A glutamate on a β-strand, flanked by glycines and an exposed phenylalanine, marked the binding site on the target, a DUF5348 domain-containing protein from Ktedonobacterales. The binder was a nanobody, numbered here sequentially rather than by an antibody scheme. All structures and effects on binding were computed predictions, and none was measured.

Target sequence: MRKRVREGILIRDENKRYCLHELGVPLERALTFTSGYSAEIWLNREWIAGCIEGDGQDYWFFVEGGRRFLLPEHMKARYTELH

Starting nanobody: QVQLQESGGGLVQAGGSLRLSCAASGSTDGIVRQGWYRQAPGKLRELVAAIFNNGGIFYADSVKGRFTISRDNAKNTVYLQMNSLKAEDTAVYYCNAMFRVGRFFERYWGQGTQVTVSS

A model of the two together, with the target as the first chain:
């Protein structure tokens, strides 16, 4: 088992879903986030850990303790995969 | 590490009620959030309700006032009471448990239980 970190920019696709646009990766192959993905967002000069959650209307970023905010567009983000 | 078993799904008439249960077994210490998700055919999985270890609760706007999430810590079981069911609630419902691992979260899923709401 090993970890792979994917880093990129959050963008919205044609269906208003959030994708991770990595450097050198074609947009059609970008990772599309669905509810329950654990991710980090670069905010205020630090990586903030949380979960991306879609509720059928909006996408949210939930941080520890239940606080949440609307998932921002064009924000730097990263996702850790386990292989 | 943790196993999740959903139960309580089925066929119900619109306006009816169902109660889903999610029993957790195995290594349950360290769960920081438990919740229910649903996925309808052709749609992405979406968060329905969540309960956090500090007692905080989240509901999607589409289910507020109709669904209630609760937890029985002695039984390691989370419930979803679904009232006033509508056709748009038809989906496979998944239980989820979340652990903190360092700066990251790990997620564990049940196999899902079908809820079908007929008119």
């Amino acid at each position: 088992m090993r970890k792979r970190v994917r880093e990129g920019i959050l963008i919205r696709d044609e269906n208003k879903r959030y994708c991770l646009h990595e450097l050198g990766v074609p947009l059609e192959r970008a990772l599309t986030f669905t509810s329950g993905y654990s991710a980090e967002i670069w905010l205020n000069r630090e990586w903030i850990a949380g979960c991306i959650e879609g509720d059928g209307q909006d996408y949210w970023f939930f941080v520890e303790g239940g606080r949440r905010f609307l998932l921002p567009e064009h924000m730097k983000a990263r996702y850790t995969e386990l292989h | 590490q943790v196993q999740l078993q959903e139960s309580g799904g089925g066929l119900v008439q619109a306006g009816g009620s169902l109660r889903l249960s999610c029993a957790a077994s195995g290594s349950t210490d360290g769960i920081v959030r438990q919740g229910w998700y649903r996925q309808a055919p052709g749609k992405l999985r979406e968060l329905v309700a969540a309960i956090f270890n500090n007692g905080g609760i989240f509901y999607a706007d589409s289910v507020k006032g109709r669904f209630t999430i609760s937890r029985d810590n002695a039984k390691n079981t989370v419930y979803l009471q679904m009232n006033s069911l509508k056709a748009e609630d038809t989906a496979v419902y998944y239980c989820n448990a979340m652990f903190r691992v360092g700066r990251f979260f790990e997620r564990y899923w049940g196999q899902g239980t079908q809820v079908t709401v007929s008119s």

In the starting model, that glutamate, target E53, formed a salt bridge with R33 of CDR1 and a hydrogen bond with framework Y37. In CDR2, F52 and F58 rested against target F62. In CDR3, R100 and R103 paired with target E64 and E40, respectively, while F105 covered target G50 and C51. Each round applied its changes to the current lead, initially this design.

Round 1 introduced R33Y+R103S+F104V+R107D, and the predicted verdict was a severely impaired binder. The original arginines had engaged target E53, E40 and the G36 backbone, respectively, and binder F104 had leaned on target T80. The variant could not be placed reliably. Stripping positive charge from a surface facing glutamates was a plausible cause, although no single change could be blamed.

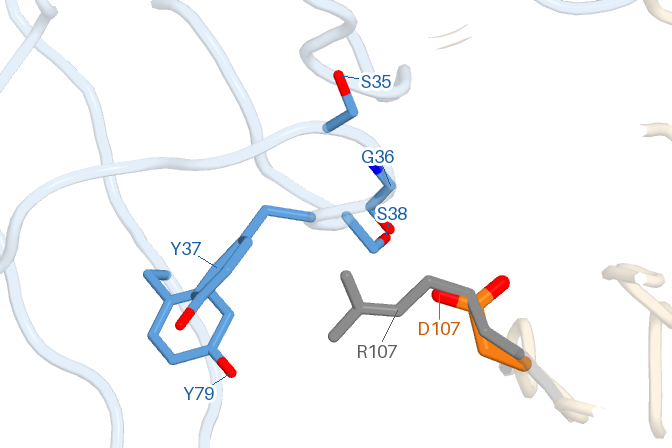
R107D laid onto the earlier pose near target S35, G36 and S38, with the old side chain gray, the new one orange and target residues blue. Throughout, dashed lines are the polar contacts of just the one model drawn; only those that persist from model to model count as bonds in the text.

In round 2, the modelled grip of the N54S+F58I+M98L+R100Y variant loosened drastically. Binder N54 had hydrogen-bonded to the target G65 backbone, F58 had touched target F62 and R68, and M98 had met target C51. No dependable complex emerged. Tyrosine could not reproduce the salt bridge from R100 to target E64, and isoleucine lacked the flat ring of F58, so either loss may have contributed.

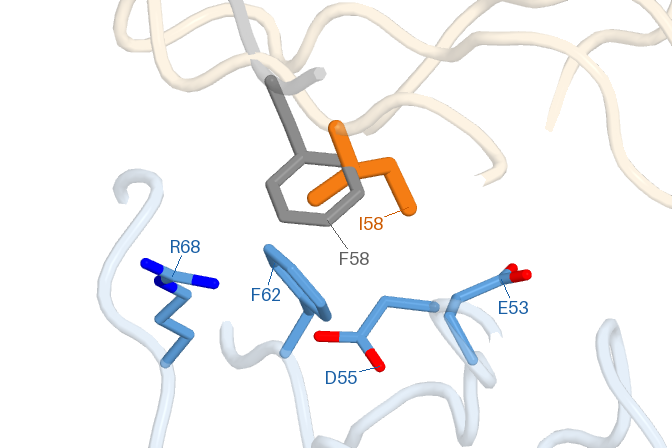
F58I beside target E53, D55, F62 and R68.

Round 3 set R33K+N54D+F105L+R107K against the current lead, and its predicted binding was far inferior. The new contacts could not be resolved. The lysines kept the charge but lacked the branched hydrogen-bonding group that arginine offered to target E53 and G36. Leucine also removed the ring over target G50 and C51, while aspartate added negative charge beside target G65, close to E64.

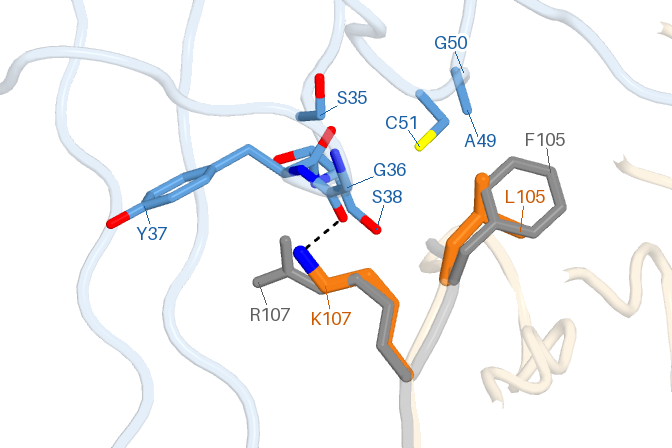
F105L and R107K with target G36, S38, G50 and C51.

The R33Y+F105N variant of round 4 was assessed as strongly detrimental to predicted binding. It gave up both the charge paired with target E53 and the aromatic surface over target G50 and C51, and it found no reliable pose. Glycine leaves its backbone open to a flat ring, which a small, polar asparagine would probably replace poorly.

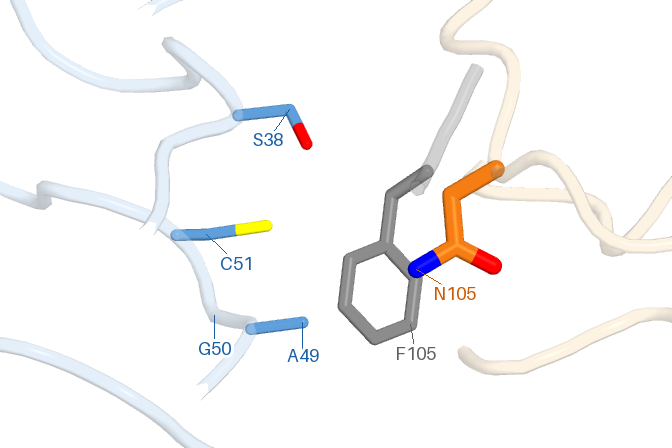
F105N laid onto the earlier pose near target S38, G50 and C51.

In round 5, F52W+M98Q+R103K was predicted to make the nanobody bind better. W52 kept the packing against target F62 and G66 and extended it to G65, as might be expected of a broader ring on a glycine-rich turn. Q98 only grazed target C51 and E53. K103 retained the salt bridge to target E40 and now also packed against it, though still near the like charge of target R78.

Framework E46 lost its hydrogen bond to the target G56 backbone. The added packing may have outweighed this, but the contributions were not separated. All three changes were carried forward.

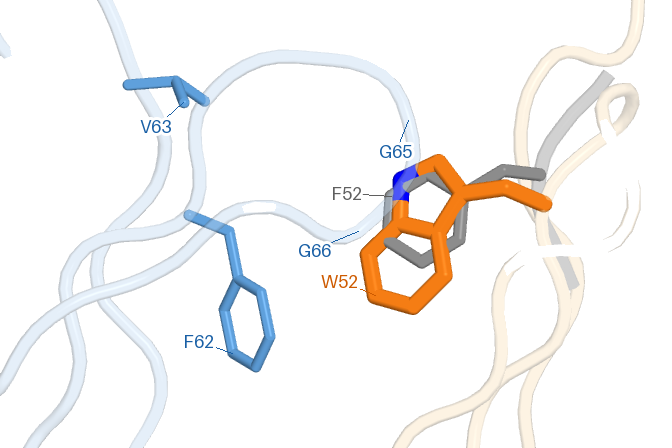
F52W with target F62, G65 and G66.

For the F104I+R107P variant of round 6, the computed affinity declined. I104 still touched target T80 and also reached E40. Proline, which cannot donate a hydrogen bond, lost the bond to the target G36 backbone and merely brushed G36 and S38. Elsewhere, binder Y37, R45 and W52 gained contacts, but E46 left target D55 and G56, and L47 lost its backbone pairing with target G54. This suggested an unfavorable shift in how the framework was seated.

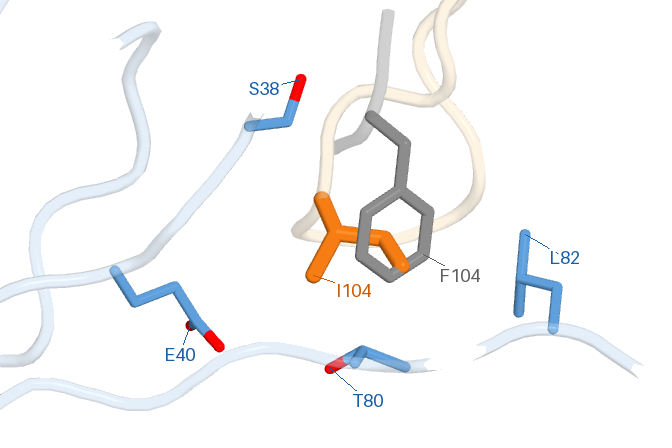
F104I among target S38, E40, T80 and L82.

Round 7 tested R33N+F104Y, with the computed verdict of a much weaker binder. Asparagine was neutral and probably too short to reach target E53 as arginine had, while tyrosine added a hydroxyl to the ring beside target T80. With no trustworthy pose, the lost salt bridge remained only the likelier explanation.

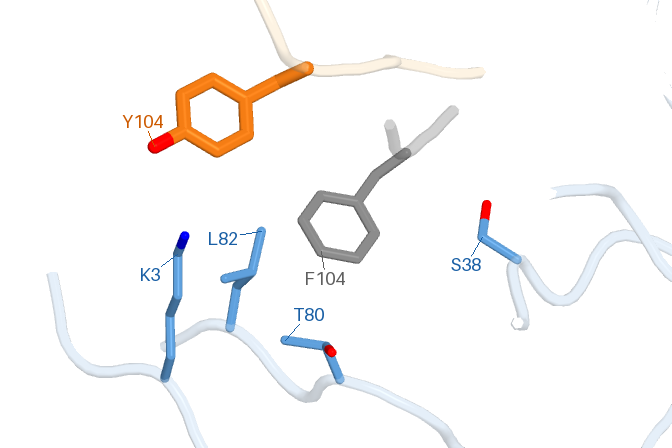
F104Y laid onto the earlier pose near target K3, S38, T80 and L82.

With F58Y+R100L+R107P in round 8, the predicted grip slackened sharply. In the current lead, F58 lay among target D55, W60, F62 and R68, where an extra hydroxyl might have been hard to accommodate. The other changes removed the side chains bonded to target E64 and the G36 backbone. The resulting arrangement was too uncertain to distinguish these effects.

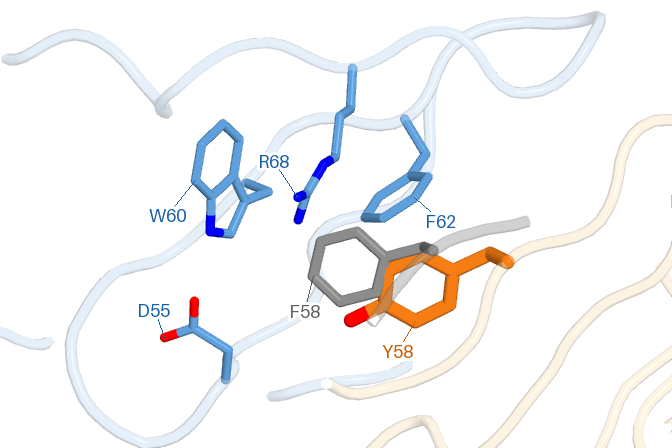
F58Y among target D55, W60, F62 and R68.

Round 9 compared R33Y+W52V with the current lead and found its modelled binding greatly inferior. No convincing pose was obtained. Valine was presumably too small to span target F62, G65 and G66 as tryptophan had, and tyrosine again offered target E53 no countercharge.

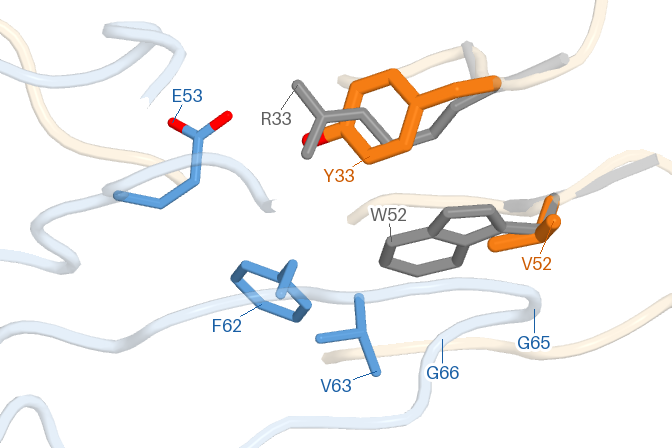
W52V and R33Y laid onto the earlier pose near target E53, F62, G65 and G66.

In round 10, N54T+F105Q+R107N was judged highly detrimental to expected binding. The replaced residues had lain against target G65, the G50 and C51 patch, and G36, respectively, and their successors could not be located with confidence. As in round 4, a polar amide displaced the ring at binder position 105, possibly leaving that patch poorly covered.

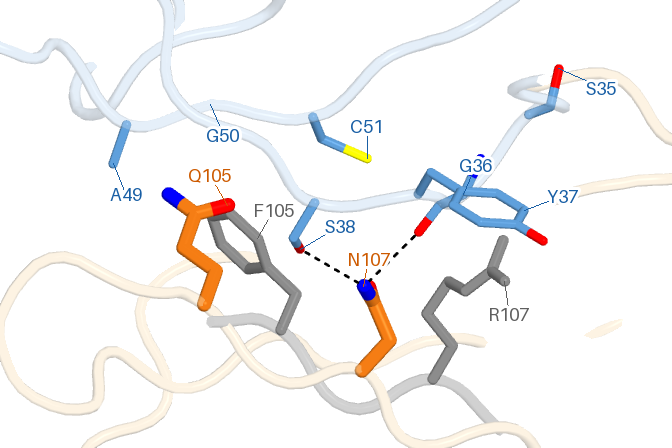
F105Q and R107N with target G36, S38, G50 and C51.

The round 11 changes, G56T+R107H, made the nanobody a better binder in the prediction. Binder G56 had scarcely reached target G65, whereas T56 hydrogen-bonded to its backbone and rested on target G66. H107 preserved both the hydrogen bond and the packing at target G36. The threonine was thus the more evident source of the gain, with a short hydroxyl side chain suited to exposed backbone, although it was not tested alone. Both changes entered the current lead.

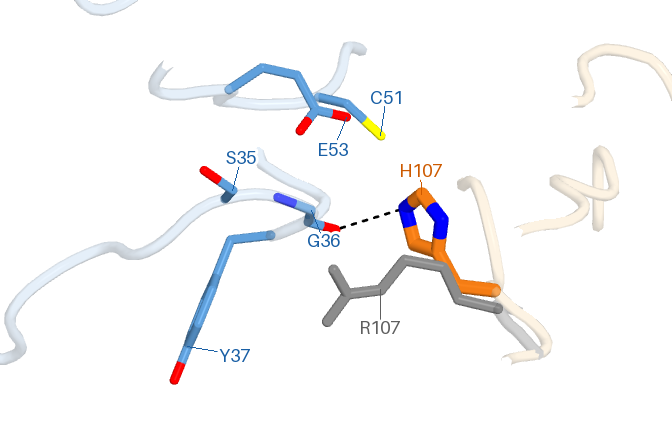
R107H beside target S35, G36, C51 and E53.

For F105Y+E106I in round 12, the predicted affinity improved. Y105 kept its backbone hydrogen bond to target S38 and its contact with G50, and added packing on A49 and a hydrogen bond to the E64 backbone. Binder F104 lost a contact with target E40. Neither residue at binder position 106 touched the target consistently, though removing a negative charge near an acidic surface may have helped. This variant became the current lead.

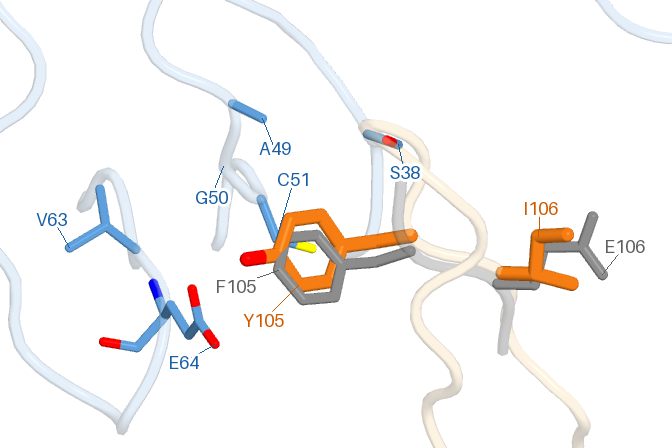
F105Y and E106I with target S38, A49, G50 and E64.

Round 13 brought D29S+V32N+N53S+Y105F, and the modelled verdict was an improved binder. The restored F105 gave up the target E64 hydrogen bond and A49 contact, and lay against target S38, G50 and C51. The other three positions made no persistent contact before or after.

Elsewhere, the binder I57 backbone gained a hydrogen bond to target R68, and K103 gained packing and a hydrogen bond at target T80. The loops may have settled differently, but the contacts did not reveal which change was responsible. All four were retained.

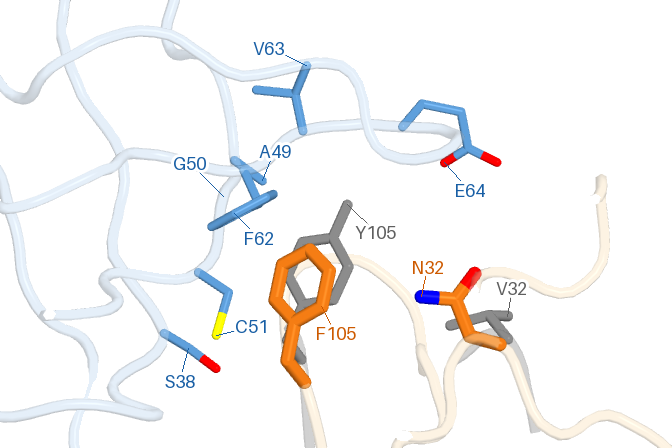
Y105F and V32N with target S38, G50, C51 and E64.

In round 14, the computed grip of the F58M+F105W variant loosened greatly. Flexible methionine replaced the ring nestled among target D55, W60, F62 and R68, and tryptophan may have been too bulky for the space over target S38, G50 and C51. Neither explanation could be checked, because the variant had no well-defined pose.

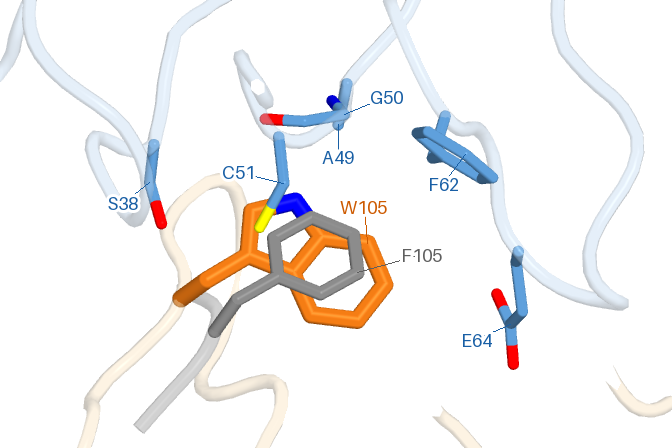
F105W near target S38, G50, C51 and F62.

Round 15 weighed R33V+T56D+R100L+K103S against the current lead, and its expected binding was far poorer. The changes removed the positive partners of target E53, E64 and E40, and put a carboxylate where T56 had bonded to the target G65 backbone. The absence of a credible complex was consistent with lost charge complementarity.

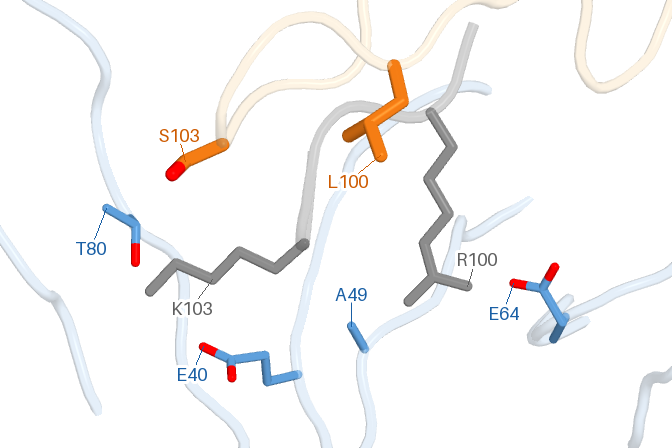
K103S and R100L laid onto the earlier pose near target E40, E64 and T80.

The F58I+R100K variant of round 16 was rated severely detrimental to predicted binding. Its placement on the target was uncertain. Because the charge facing target E64 was preserved, the result pointed to shape: isoleucine may have fitted poorly against target W60 and F62, lysine may have lacked the reach and geometry of arginine, or both.

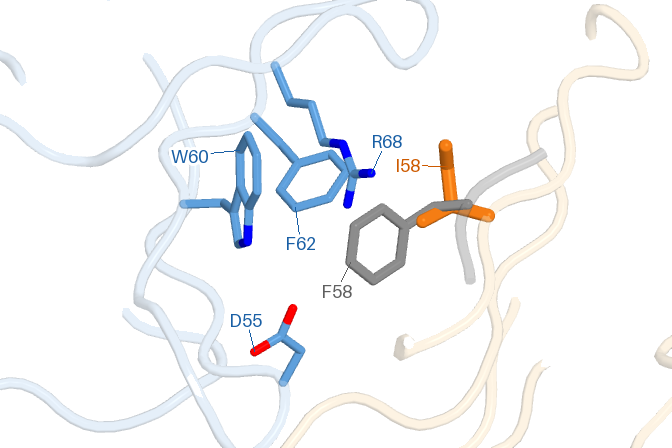
F58I among target D55, W60, F62 and R68.

The best design overall came from round 13 and differed from the start by D29S+V32N+F52W+N53S+G56T+M98Q+R103K+E106I+R107H. It was predicted to bind far better than the starting nanobody, with a confidently modelled interface.

Final sequence: QVQLQESGGGLVQAGGSLRLSCAASGSTSGINRQGWYRQAPGKLRELVAAIWSNGTIFYADSVKGRFTISRDNAKNTVYLQMNSLKAEDTAVYYCNAQFRVGKFFIHYWGQGTQVTVSS

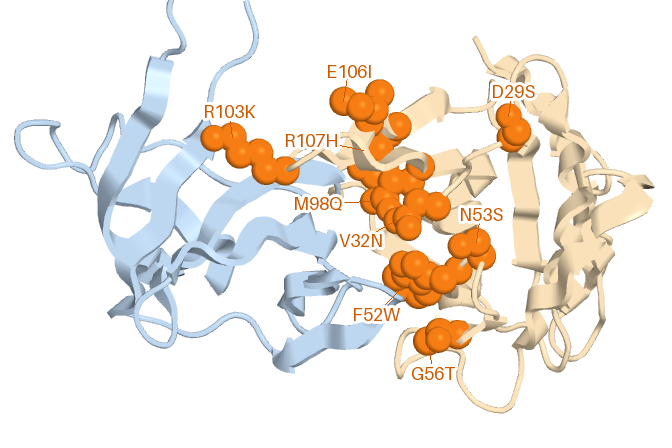
The final complex, with the target pale blue, the binder pale orange and side chains that differ from the start shown as orange spheres.

Taken together, the predictions favored a binder that met the target's glutamates with positive side chains: R33 for target E53, R100 for E64, and lysine or arginine at 103 for E40. They also favored rings over its glycine-rich and aromatic surfaces: W52 across target F62, G65 and G66, F58 beside target W60 and F62, F104 against target T80 and L82, and phenylalanine or tyrosine at 105 over target G50. Exposed target backbone was best served by hydrogen-bond donors, namely N54 and T56 at target G65 and histidine or arginine at 107 for target G36. Framework Y37, R45 and L47, never varied, supplied hydrogen bonds to target E53, S35 and G54.

The predictions disfavored variants that replaced binder R33, R100 or F58, even conservatively, as well as those with valine at 52, serine at 103, proline at 107, or leucine, an amide or tryptophan at 105. Because every change was made alongside others, these preferences remained inferences from combinations. The most consistent pattern favored keeping the salt bridges and fitted rings while extending contact over the target's G65 and G66 turn.